# Shaping a minibinder against HlyU

Target, the gammaproteobacterial transcriptional activator HlyU (possibly a single domain): MGIFSSIANLFSGSGTDNSVPAADPVEHNGFTITPTPQSDQGQYRVCAIITKGEGETQKQHNFIRSDLVASRDECIELTVRKAKMTIDQMGDQIF

Starting design, an 88-residue minibinder: DNYRKVLVLLKQPNGQSNSIEGEVLAVRRDRDRWRVTFRFSGRIYTLTFKRSRVRVERFDEDGYRDLRFTAPLPKGRTLVVTVSRPLQ

Co-folded model of the target and the binder:
Amino acid sequence: MGIFSSIANLFSGSGTDNSVPAADPVEHNGFTITPTPQSDQGQYRVCAIITKGEGETQKQHNFIRSDLVASRDECIELTVRKAKMTIDQMGDQIF
Amino acid sequence: DNYRKVLVLLKQPNGQSNSIEGEVLAVRRDRDRWRVTFRFSGRIYTLTFKRSRVRVERFDEDGYRDLRFTAPLPKGRTLVVTVSRPLQ
């Protein structure tokens, strides 16, 4: 119970409206990784949407990390690499 | 104590989930609780788990040690928190 309010604060971040342009999706082991780098203080934050399945049964994971990178292209590359590692380690358990 | 990174994963019962990564400030174990303190986006958070209501698993992989805490939350949600430290 004590962790309940902390969790709400942690994930209450504004899902910032996000006109943030997505990058081209990458397929990995049945998952689709769509990088969505977020501008933050003149840098780009590692961020993606990871999905599996289609239609009404599609599962979706919002992947946000603390990494900030000056180049958008480098941020996308790092995002894909970190997302692939997470998929390899956790598989369907990310949902 | 030597943990560096924390991954906090929140799972919804409908197949939606979120994760964030923070910097670990402390991982402590009392007789009946675990406490994980970390920084994310300039703020400090502490997550407290009753030992009787959390599953704790240890994994050593790729030169890192992970402790993973899994706890149910109200409304069918699941919280999974993983702290990682290098083995060396």
């Amino acid at each position: 119970m004590g962790i309940f309010s902390s969790i709400a604060n942690l994930f209450s971040g504004s899902g910032t409206d996000n006109s943030v342009p997505a990058a081209d999706p990458v397929e990995h082991n049945g998952f689709t990784i769509t990088p969505t780098p977020q501008s933050d203080q003149g840098q780009y934050r590692v961020c993606a949407i990871i999905t599996k399945g289609e239609g009404e049964t599609q599962k979706q994971h919002n992947f946000i990390r603390s990494d900030l990178v000056a180049s958008r292209d480098e941020c996308i590359e790092l995002t894909v690499r970190k997302a692939k590692m997470t998929i390899d380690q956790m598989g369907d358990q990310i949902f | 104590d030597n943990y560096r990174k924390v991954l906090v994963l929140l799972k919804q019962p409908n197949g939606q989930s979120n994760s964030i990564e923070g910097e670990v400030l402390a991982v402590r174990r009392d007789r009946d609780r675990w406490r994980v303190t970390f920084r994310f986006s300039g703020r400090i958070y502490t997550l407290t788990f009753k030992r009787s209501r959390v599953r704790v698993e240890r994994f050593d992989e790729d030169g890192y040690r992970d402790l993973r805490f899994t706890a149910p939350l109200p409304k069918g949600r699941t919280l999974v928190v993983t702290v990682s430290r290098p083995l060396q």

Binder strand 2 pairs with the target strand running from Q60 to I64 through backbone hydrogen bonds. Strand 1 reaches the target's C-terminal Q93, I94 and F95, while several binder strands and loops cover a hydrophobic helix face formed by target I3, F4, I7, L10 and F11.

Nothing here is measured in a lab: the structures are computed, and each effect is judged from the modelled interface. Every trial mutates the best design so far, called the reference, and is compared with it. Residues belong to the binder unless marked as the target's.

## The strand pair and its surroundings

Trial 1. What does T46->H do on strand 4, where threonine just grazes target S6?

Prediction: The mutation is neutral and is not kept. H46 makes a backbone hydrogen bond with target S6, which apparently adds little.

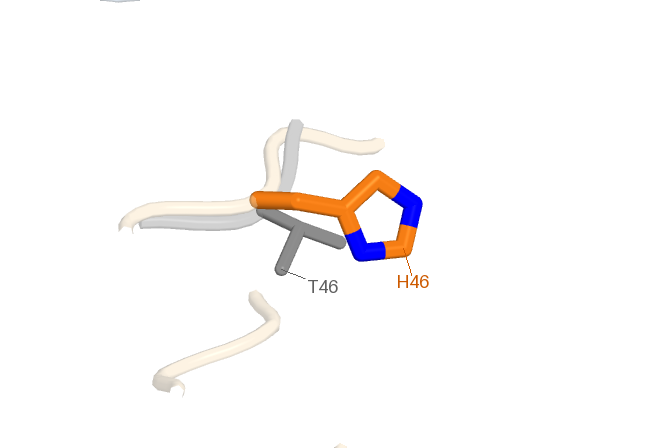
T46->H, with no target residue near enough to draw; close-ups show old side chains in gray, new ones in orange and target residues in blue. Throughout, dashed lines are the polar contacts of just the one model drawn; only those that persist from model to model count as bonds in the text.

Trial 2. Loop residue D1 has no steady target contact, and Q16 on strand 2 rests against target Q60. What follows from D1->S with Q16->R?

Prediction: The pair scores above the start and becomes the reference. R16 hydrogen-bonds to target Q60, while S1 stays unengaged. Elsewhere, S41 gains a hydrogen bond to target R45, and binder L10 leaves target I7. The new bonds may help, but neither mutation can be credited alone.

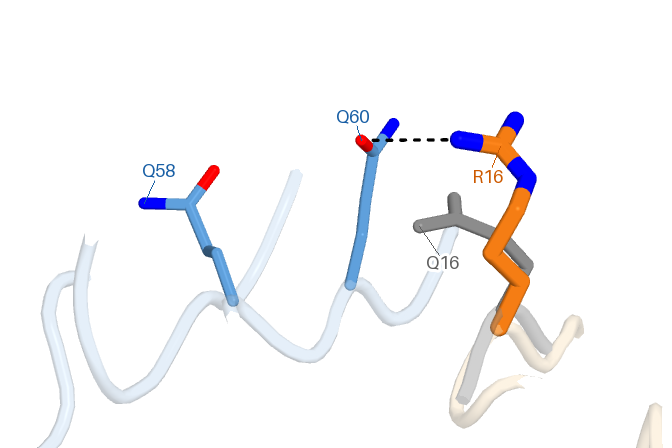
Q16->R beside target Q58 and Q60.

Trial 3. Does F69->L matter, at a strand 6 position with no lasting target contact?

Prediction: It scores level with the reference, which stays. L69 is equally uninvolved. D62 gains a hydrogen bond to target Q89 and L73 meets target I7, so extra contacts need not mean a better design.

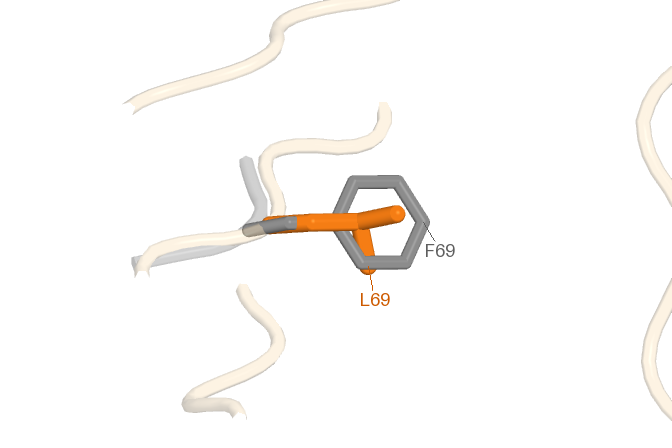
F69->L, with no target residue close enough to show.

Trial 4. K11 on strand 1 hydrogen-bonds to the backbone of target Q93 and lies against target F95; loop residue L73 has no steady partner in this reference. How does K11->M with L73->F fare?

Prediction: A large predicted loss, and both are dropped. The binder cannot be placed with confidence, so no new contacts can be read. Methionine lacks lysine's polar tip, a possible cause, but the bulkier F73 could also contribute.

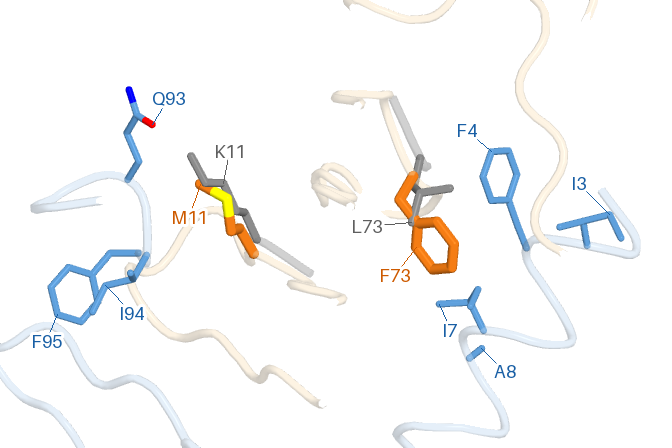
K11->M and L73->F with target I3, F4, I7, Q93, I94 and F95.

Trial 5. S17 on strand 2 pairs with the backbone of target Q60 and N62, hydrogen-bonds to target H61 and the target I94 backbone, and touches target F95. L47 on strand 4 skims target I3, S6 and I7. What about S17->G with L47->K?

Prediction: This design scores below the reference and is set aside. G17 keeps only the backbone pairing, K47 finds no steady partner, and binder V8 and L10 lose contacts with the target helix. Removing the serine hydroxyl and placing a charge near a hydrophobic surface are both plausible costs.

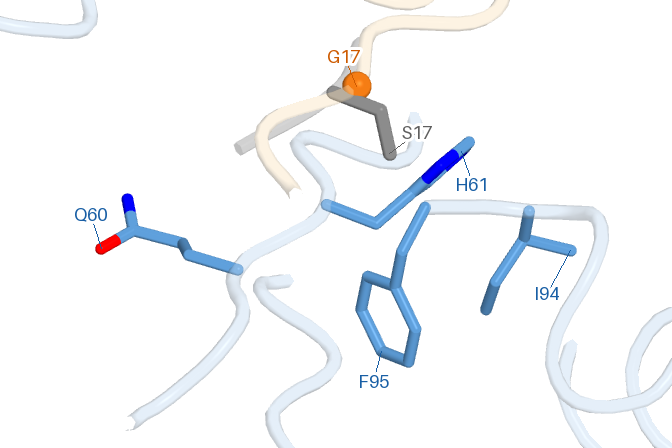
S17->G among target Q60, H61, I94 and F95.

Trial 6. R16 hydrogen-bonds to target Q60, while D66 on strand 6 makes no steady contact. What is the effect of R16->D with D66->Y?

Prediction: Together they are predicted to be beneficial, and both enter the reference. D16 bonds to the backbone of target Q60, and Y66 has no consistent partner. G15 loses its pairing with target Q60, and S17 its contact with target F95. Aspartate may suit the nearby target K59, but the contacts do not clearly explain the gain or assign it to either mutation.

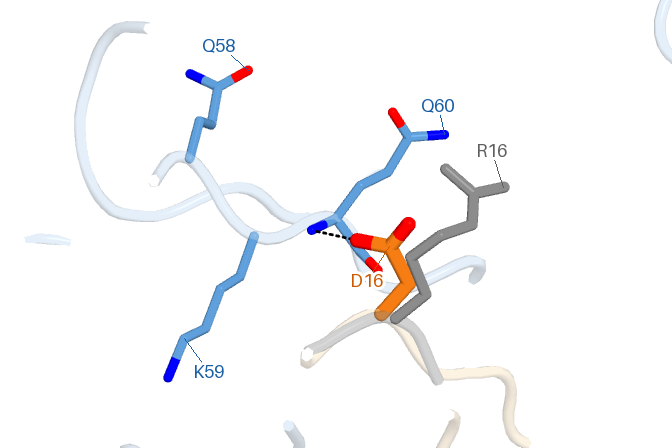
R16->D beside target Q58, K59 and Q60.

## The flanks of the strand pair and the target's C-terminus

Trial 7. F40 on strand 3 lies against target L10 and S66, and L73 against target F4. What happens with F40->Y and L73->E?

Prediction: A predicted loss, so neither is kept. Y40 adds target R65 to its contacts. E73 touches target G2, I3 and F4, hydrogen-bonding to the backbone of the last two. Packing shifts along the helix, with binder L10 leaving target F11 and L79 trading target I7 for F4. The added polar groups may cost more to strip of water than their contacts repay.

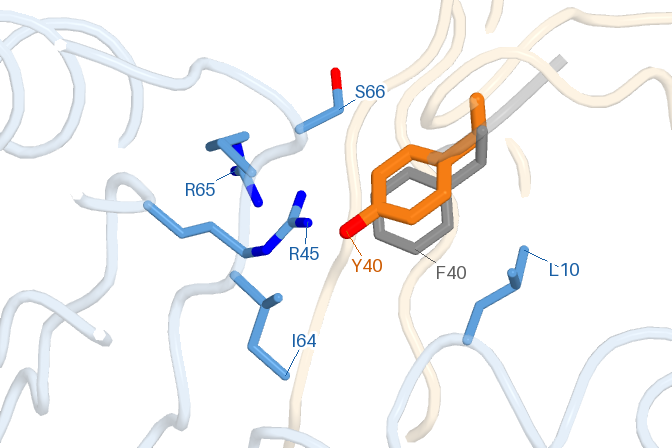
F40->Y with target L10, R45, I64, R65 and S66.

Trial 8. K11 now hydrogen-bonds to the backbone of target Q93 and F95, and leans on the latter. How does K11->Q compare?

Prediction: It scores far below the reference and is discarded. Q11 makes the same contacts, so these do not explain the drop. One possibility is that glutamine gives up a positive charge near the target's C-terminus and offers nothing in exchange.

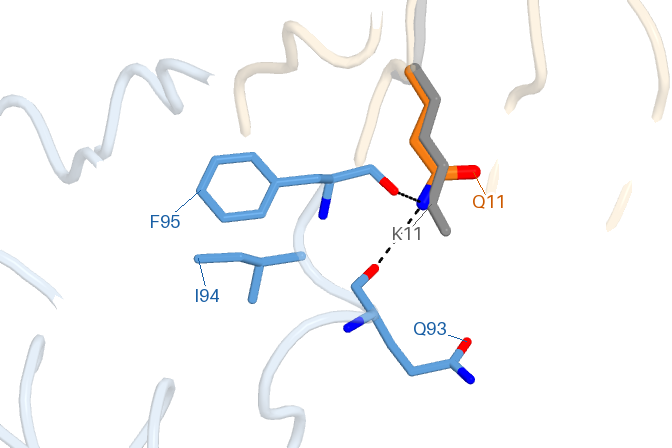
K11->Q beside target Q93, I94 and F95.

Trial 9. Loop residue S41 hydrogen-bonds to target R45, and E61 on strand 5 has no steady contact. What comes of S41->D with E61->F?

Prediction: The pair is predicted to be deleterious, and the reference stands. D41 forms a salt bridge with target R45, and F61 rests on target D88 and Q89. L9 and Y66 also gain contacts, while I20 loses target I64. These mostly attractive changes leave the loss unexplained.

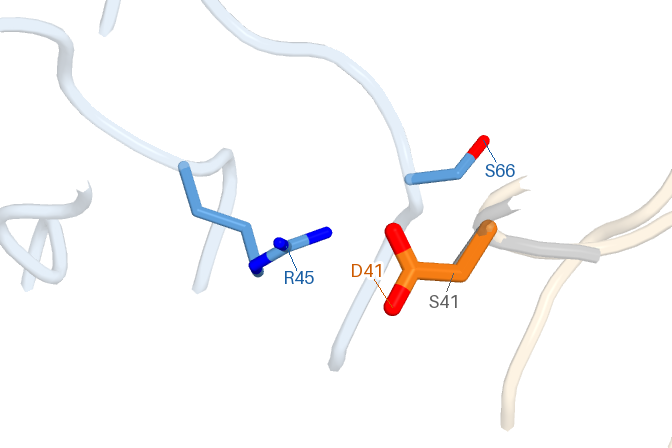
S41->D near target R45 and S66.

Trial 10. S17 ties the strand pair to target H61 and I94, and F40 touches target L10 and S66. What do S17->N and F40->R bring?

Prediction: A large predicted loss, and neither carries forward. No reliable binding arrangement emerges. Asparagine may crowd the space serine fills, or arginine may sit poorly near target R45 and R65; this trial cannot separate the two.

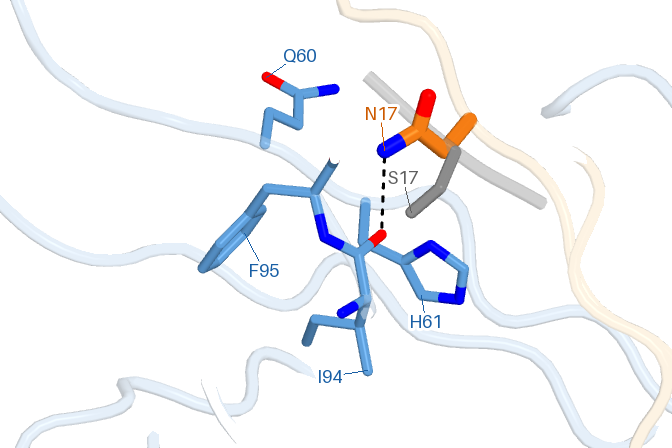
S17->N among target Q60, H61, I94 and F95.

Trial 11. L7 on strand 1 brushes target R65 and M90, and L73 contacts target F4. How does the design respond to L7->Y with L73->I?

Prediction: It scores below the reference, and both are dropped. Y7 settles against target R65 and M90, while I73 only grazes target F4 and I7. Looser packing at 73 could outweigh the new contacts, or tyrosine could be an awkward fit.

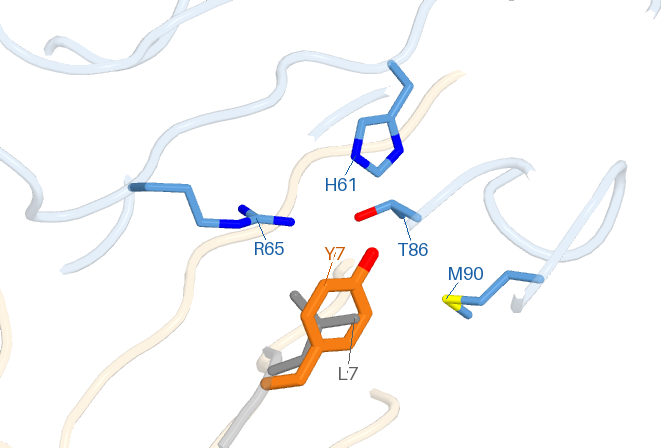
L7->Y with target H61, R65, T86 and M90.

Trial 12. With K11 still bonded to the backbone of target Q93 and F95 and resting on the latter, what does K11->Y do?

Prediction: A predicted gain makes this the new reference. Y11 keeps the bond to target Q93 and the packing against target F95. Elsewhere, K5 hydrogen-bonds to target S66, L7 meets target R65 and L9 meets target H61. V8 and F49 lose helix contacts, and E21 its salt bridge with target K82. A broad aromatic ring may repay the lost charge, as glutamine cannot, by seating strand 1 better.

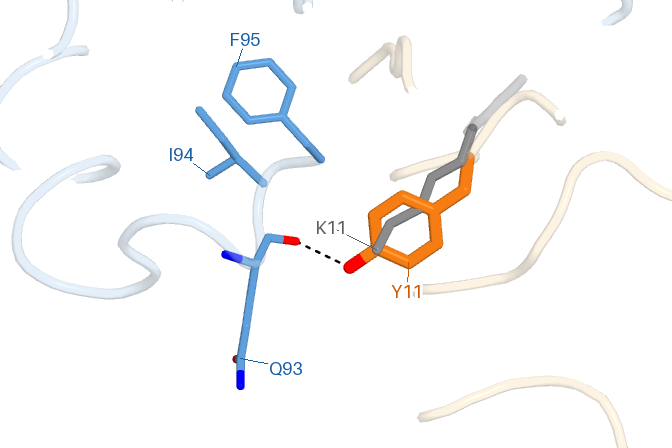
K11->Y beside target Q93, I94 and F95.

## The helix face and the end of strand 2

Trial 13. Y45 on strand 4 sits against target L10. What if Y45->F removes its hydroxyl?

Prediction: The mutation is predicted to be neutral, so tyrosine stays. F45 still touches target L10, suggesting that the ring supplies this contact. V81 picks up target I3 and I7, while S41 loses a hydrogen bond to target D40.

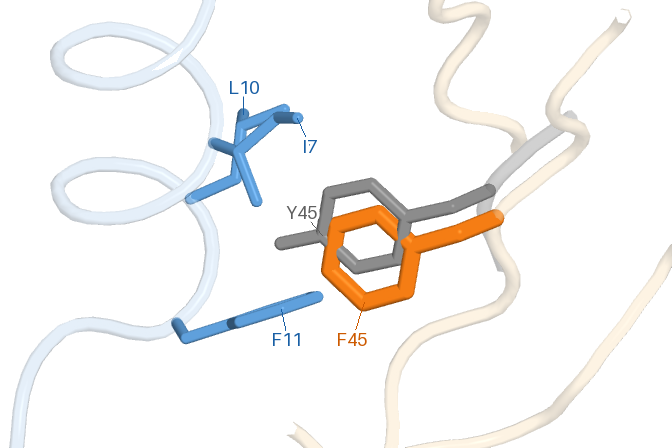
Y45->F with target I7, L10 and F11.

Trial 14. E21 on strand 2 pairs with the backbone of target I64, lies along target R65 and S66, and hydrogen-bonds to the latter, close to the like charge of target D67. What results from E21->S?

Prediction: Serine scores below glutamate, which is retained. S21 only skims target I64, R65 and S66, and the recent contacts of K5, L7 and L9 disappear, though V8 and F49 regain theirs. Glutamate's reach and hydrogen bonds seem to outweigh any repulsion.

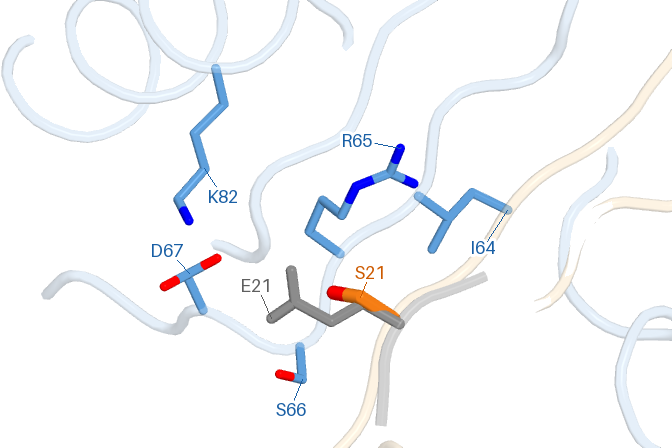
E21->S with target I64, R65, S66, D67 and K82.

Trial 15. I20 on strand 2 nestles against target F11 and I64. How does the polar replacement I20->Q fare?

Prediction: Neither gain nor loss, and the reference is unchanged. Q20 touches the same residues, although N18 loses a hydrogen bond to target N62. Glutamine's methylene groups may provide enough nonpolar surface here.

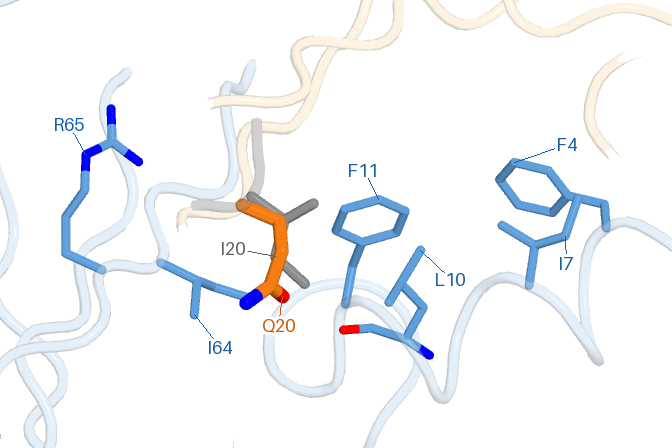
I20->Q with target F4, I7, L10, F11, I64 and R65.

## The outer strands and loops

Trial 16. Y45 contacts target L10, and R68 on strand 6 lies against target M90. What about Y45->W with R68->V?

Prediction: The pair is predicted to be strongly deleterious and is rejected. W45 still reaches target L10, but V68 has no steady contact. L9 leaves target H61 and M90, and E61 loses a hydrogen bond to target Q89, although E21 regains its salt bridge. Lost packing around target M90 is a plausible cause, but tryptophan's bulk cannot be excluded.

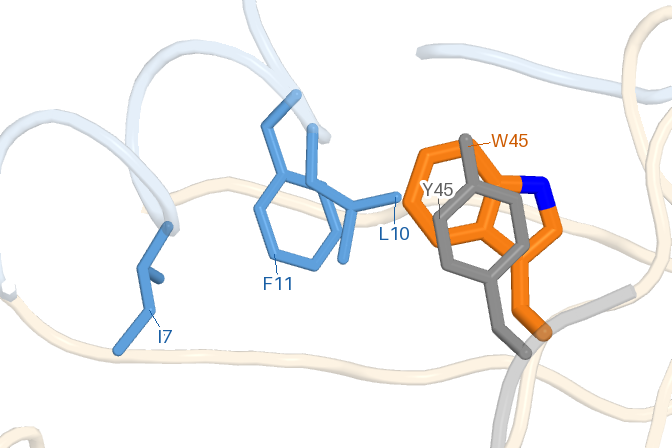
Y45->W with target I7, L10 and F11.

Trial 17. In this reference, S41 hydrogen-bonds to target D40. What does S41->D do alone?

Prediction: It scores far below the reference, so serine remains. D41 again forms a salt bridge with target R45, but sits near the negative target D40. K5 loses target S66 and approaches the like charge of target K82, while L7 and L9 lose contacts and V8 gains some. Charge repulsion likely contributes, and aspartate may also have played a part in the loss in trial 9.

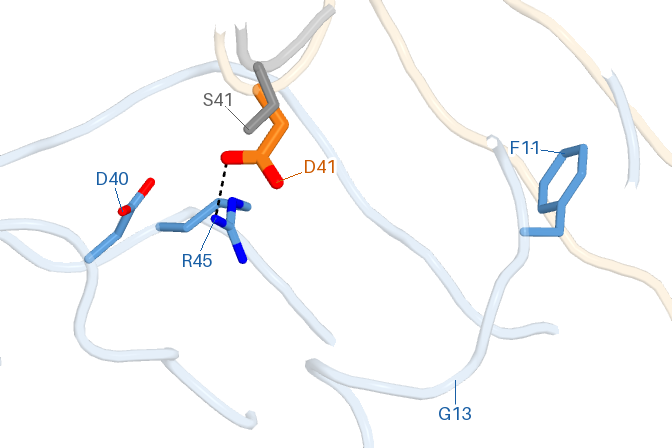
S41->D with target F11, G13, D40 and R45.

Trial 18. L47 now has no steady target contact, and Y66 lightly touches target K82. What follows from L47->I with Y66->W?

Prediction: A predicted loss, and neither is adopted. Neither new side chain engages the target steadily, and K5 loses its hydrogen bond to target S66. The effect may be indirect, through the binder's own packing.

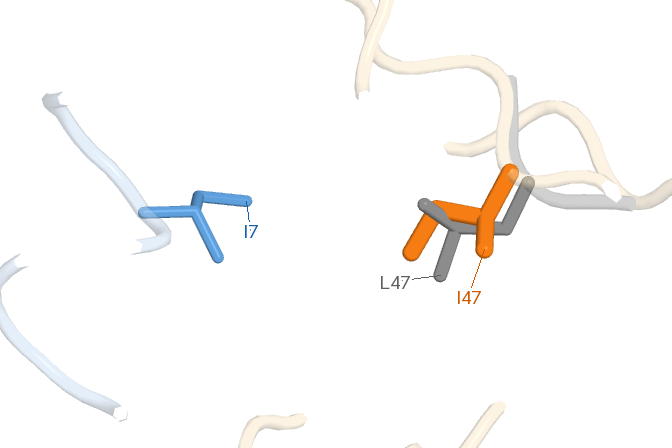
L47->I near target I7.

## What this target wants

The best design comes from trial 12 and carries D1->S, K11->Y, Q16->D (by way of arginine) and D66->Y. It scores far above the start, with a confidently predicted interface.

Final sequence: SNYRKVLVLLYQPNGDSNSIEGEVLAVRRDRDRWRVTFRFSGRIYTLTFKRSRVRVERFDEDGYRYLRFTAPLPKGRTLVVTVSRPLQ

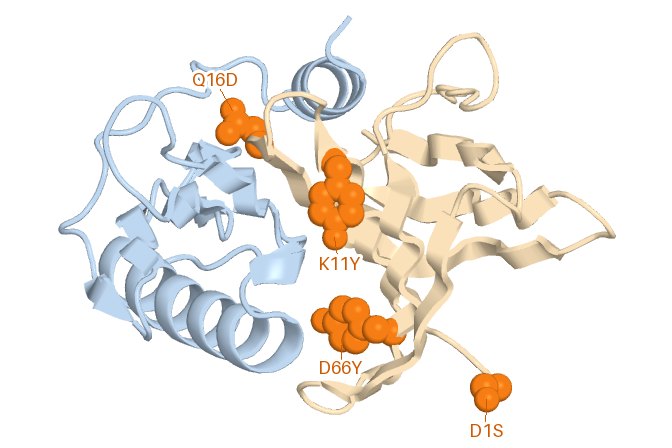
The final complex, with the target in pale blue, the binder in pale orange and side chains that differ from the start as orange spheres.

The predictions favor a binder strand paired with target Q60 through I64 and reinforced by polar side chains. Small serines at 17 and 19 hydrogen-bond to target H61, and the longer E21 reaches target S66. D16 fits the start of this strand, though it is never tested alone, and position 20 accepts isoleucine or glutamine.

Against target F95, the predictions favor tyrosine at 11 over lysine, and lysine far over glutamine. Near target D40 and R45, they favor uncharged serine at 41. The best model also has L9 and the long R68 against target M90, F40 against target R45 and I64, and an aromatic ring at 45 against target L10, where tyrosine and phenylalanine serve about equally. D62 forms salt bridges with target R81 and K82, though no trial tests it.

The clearest things to avoid, by these predictions, are glutamine at 11, serine at 21 and aspartate at 41. Replacing S17, F40, R68 or L73 also accompanies predicted losses, but that evidence comes only from paired mutations.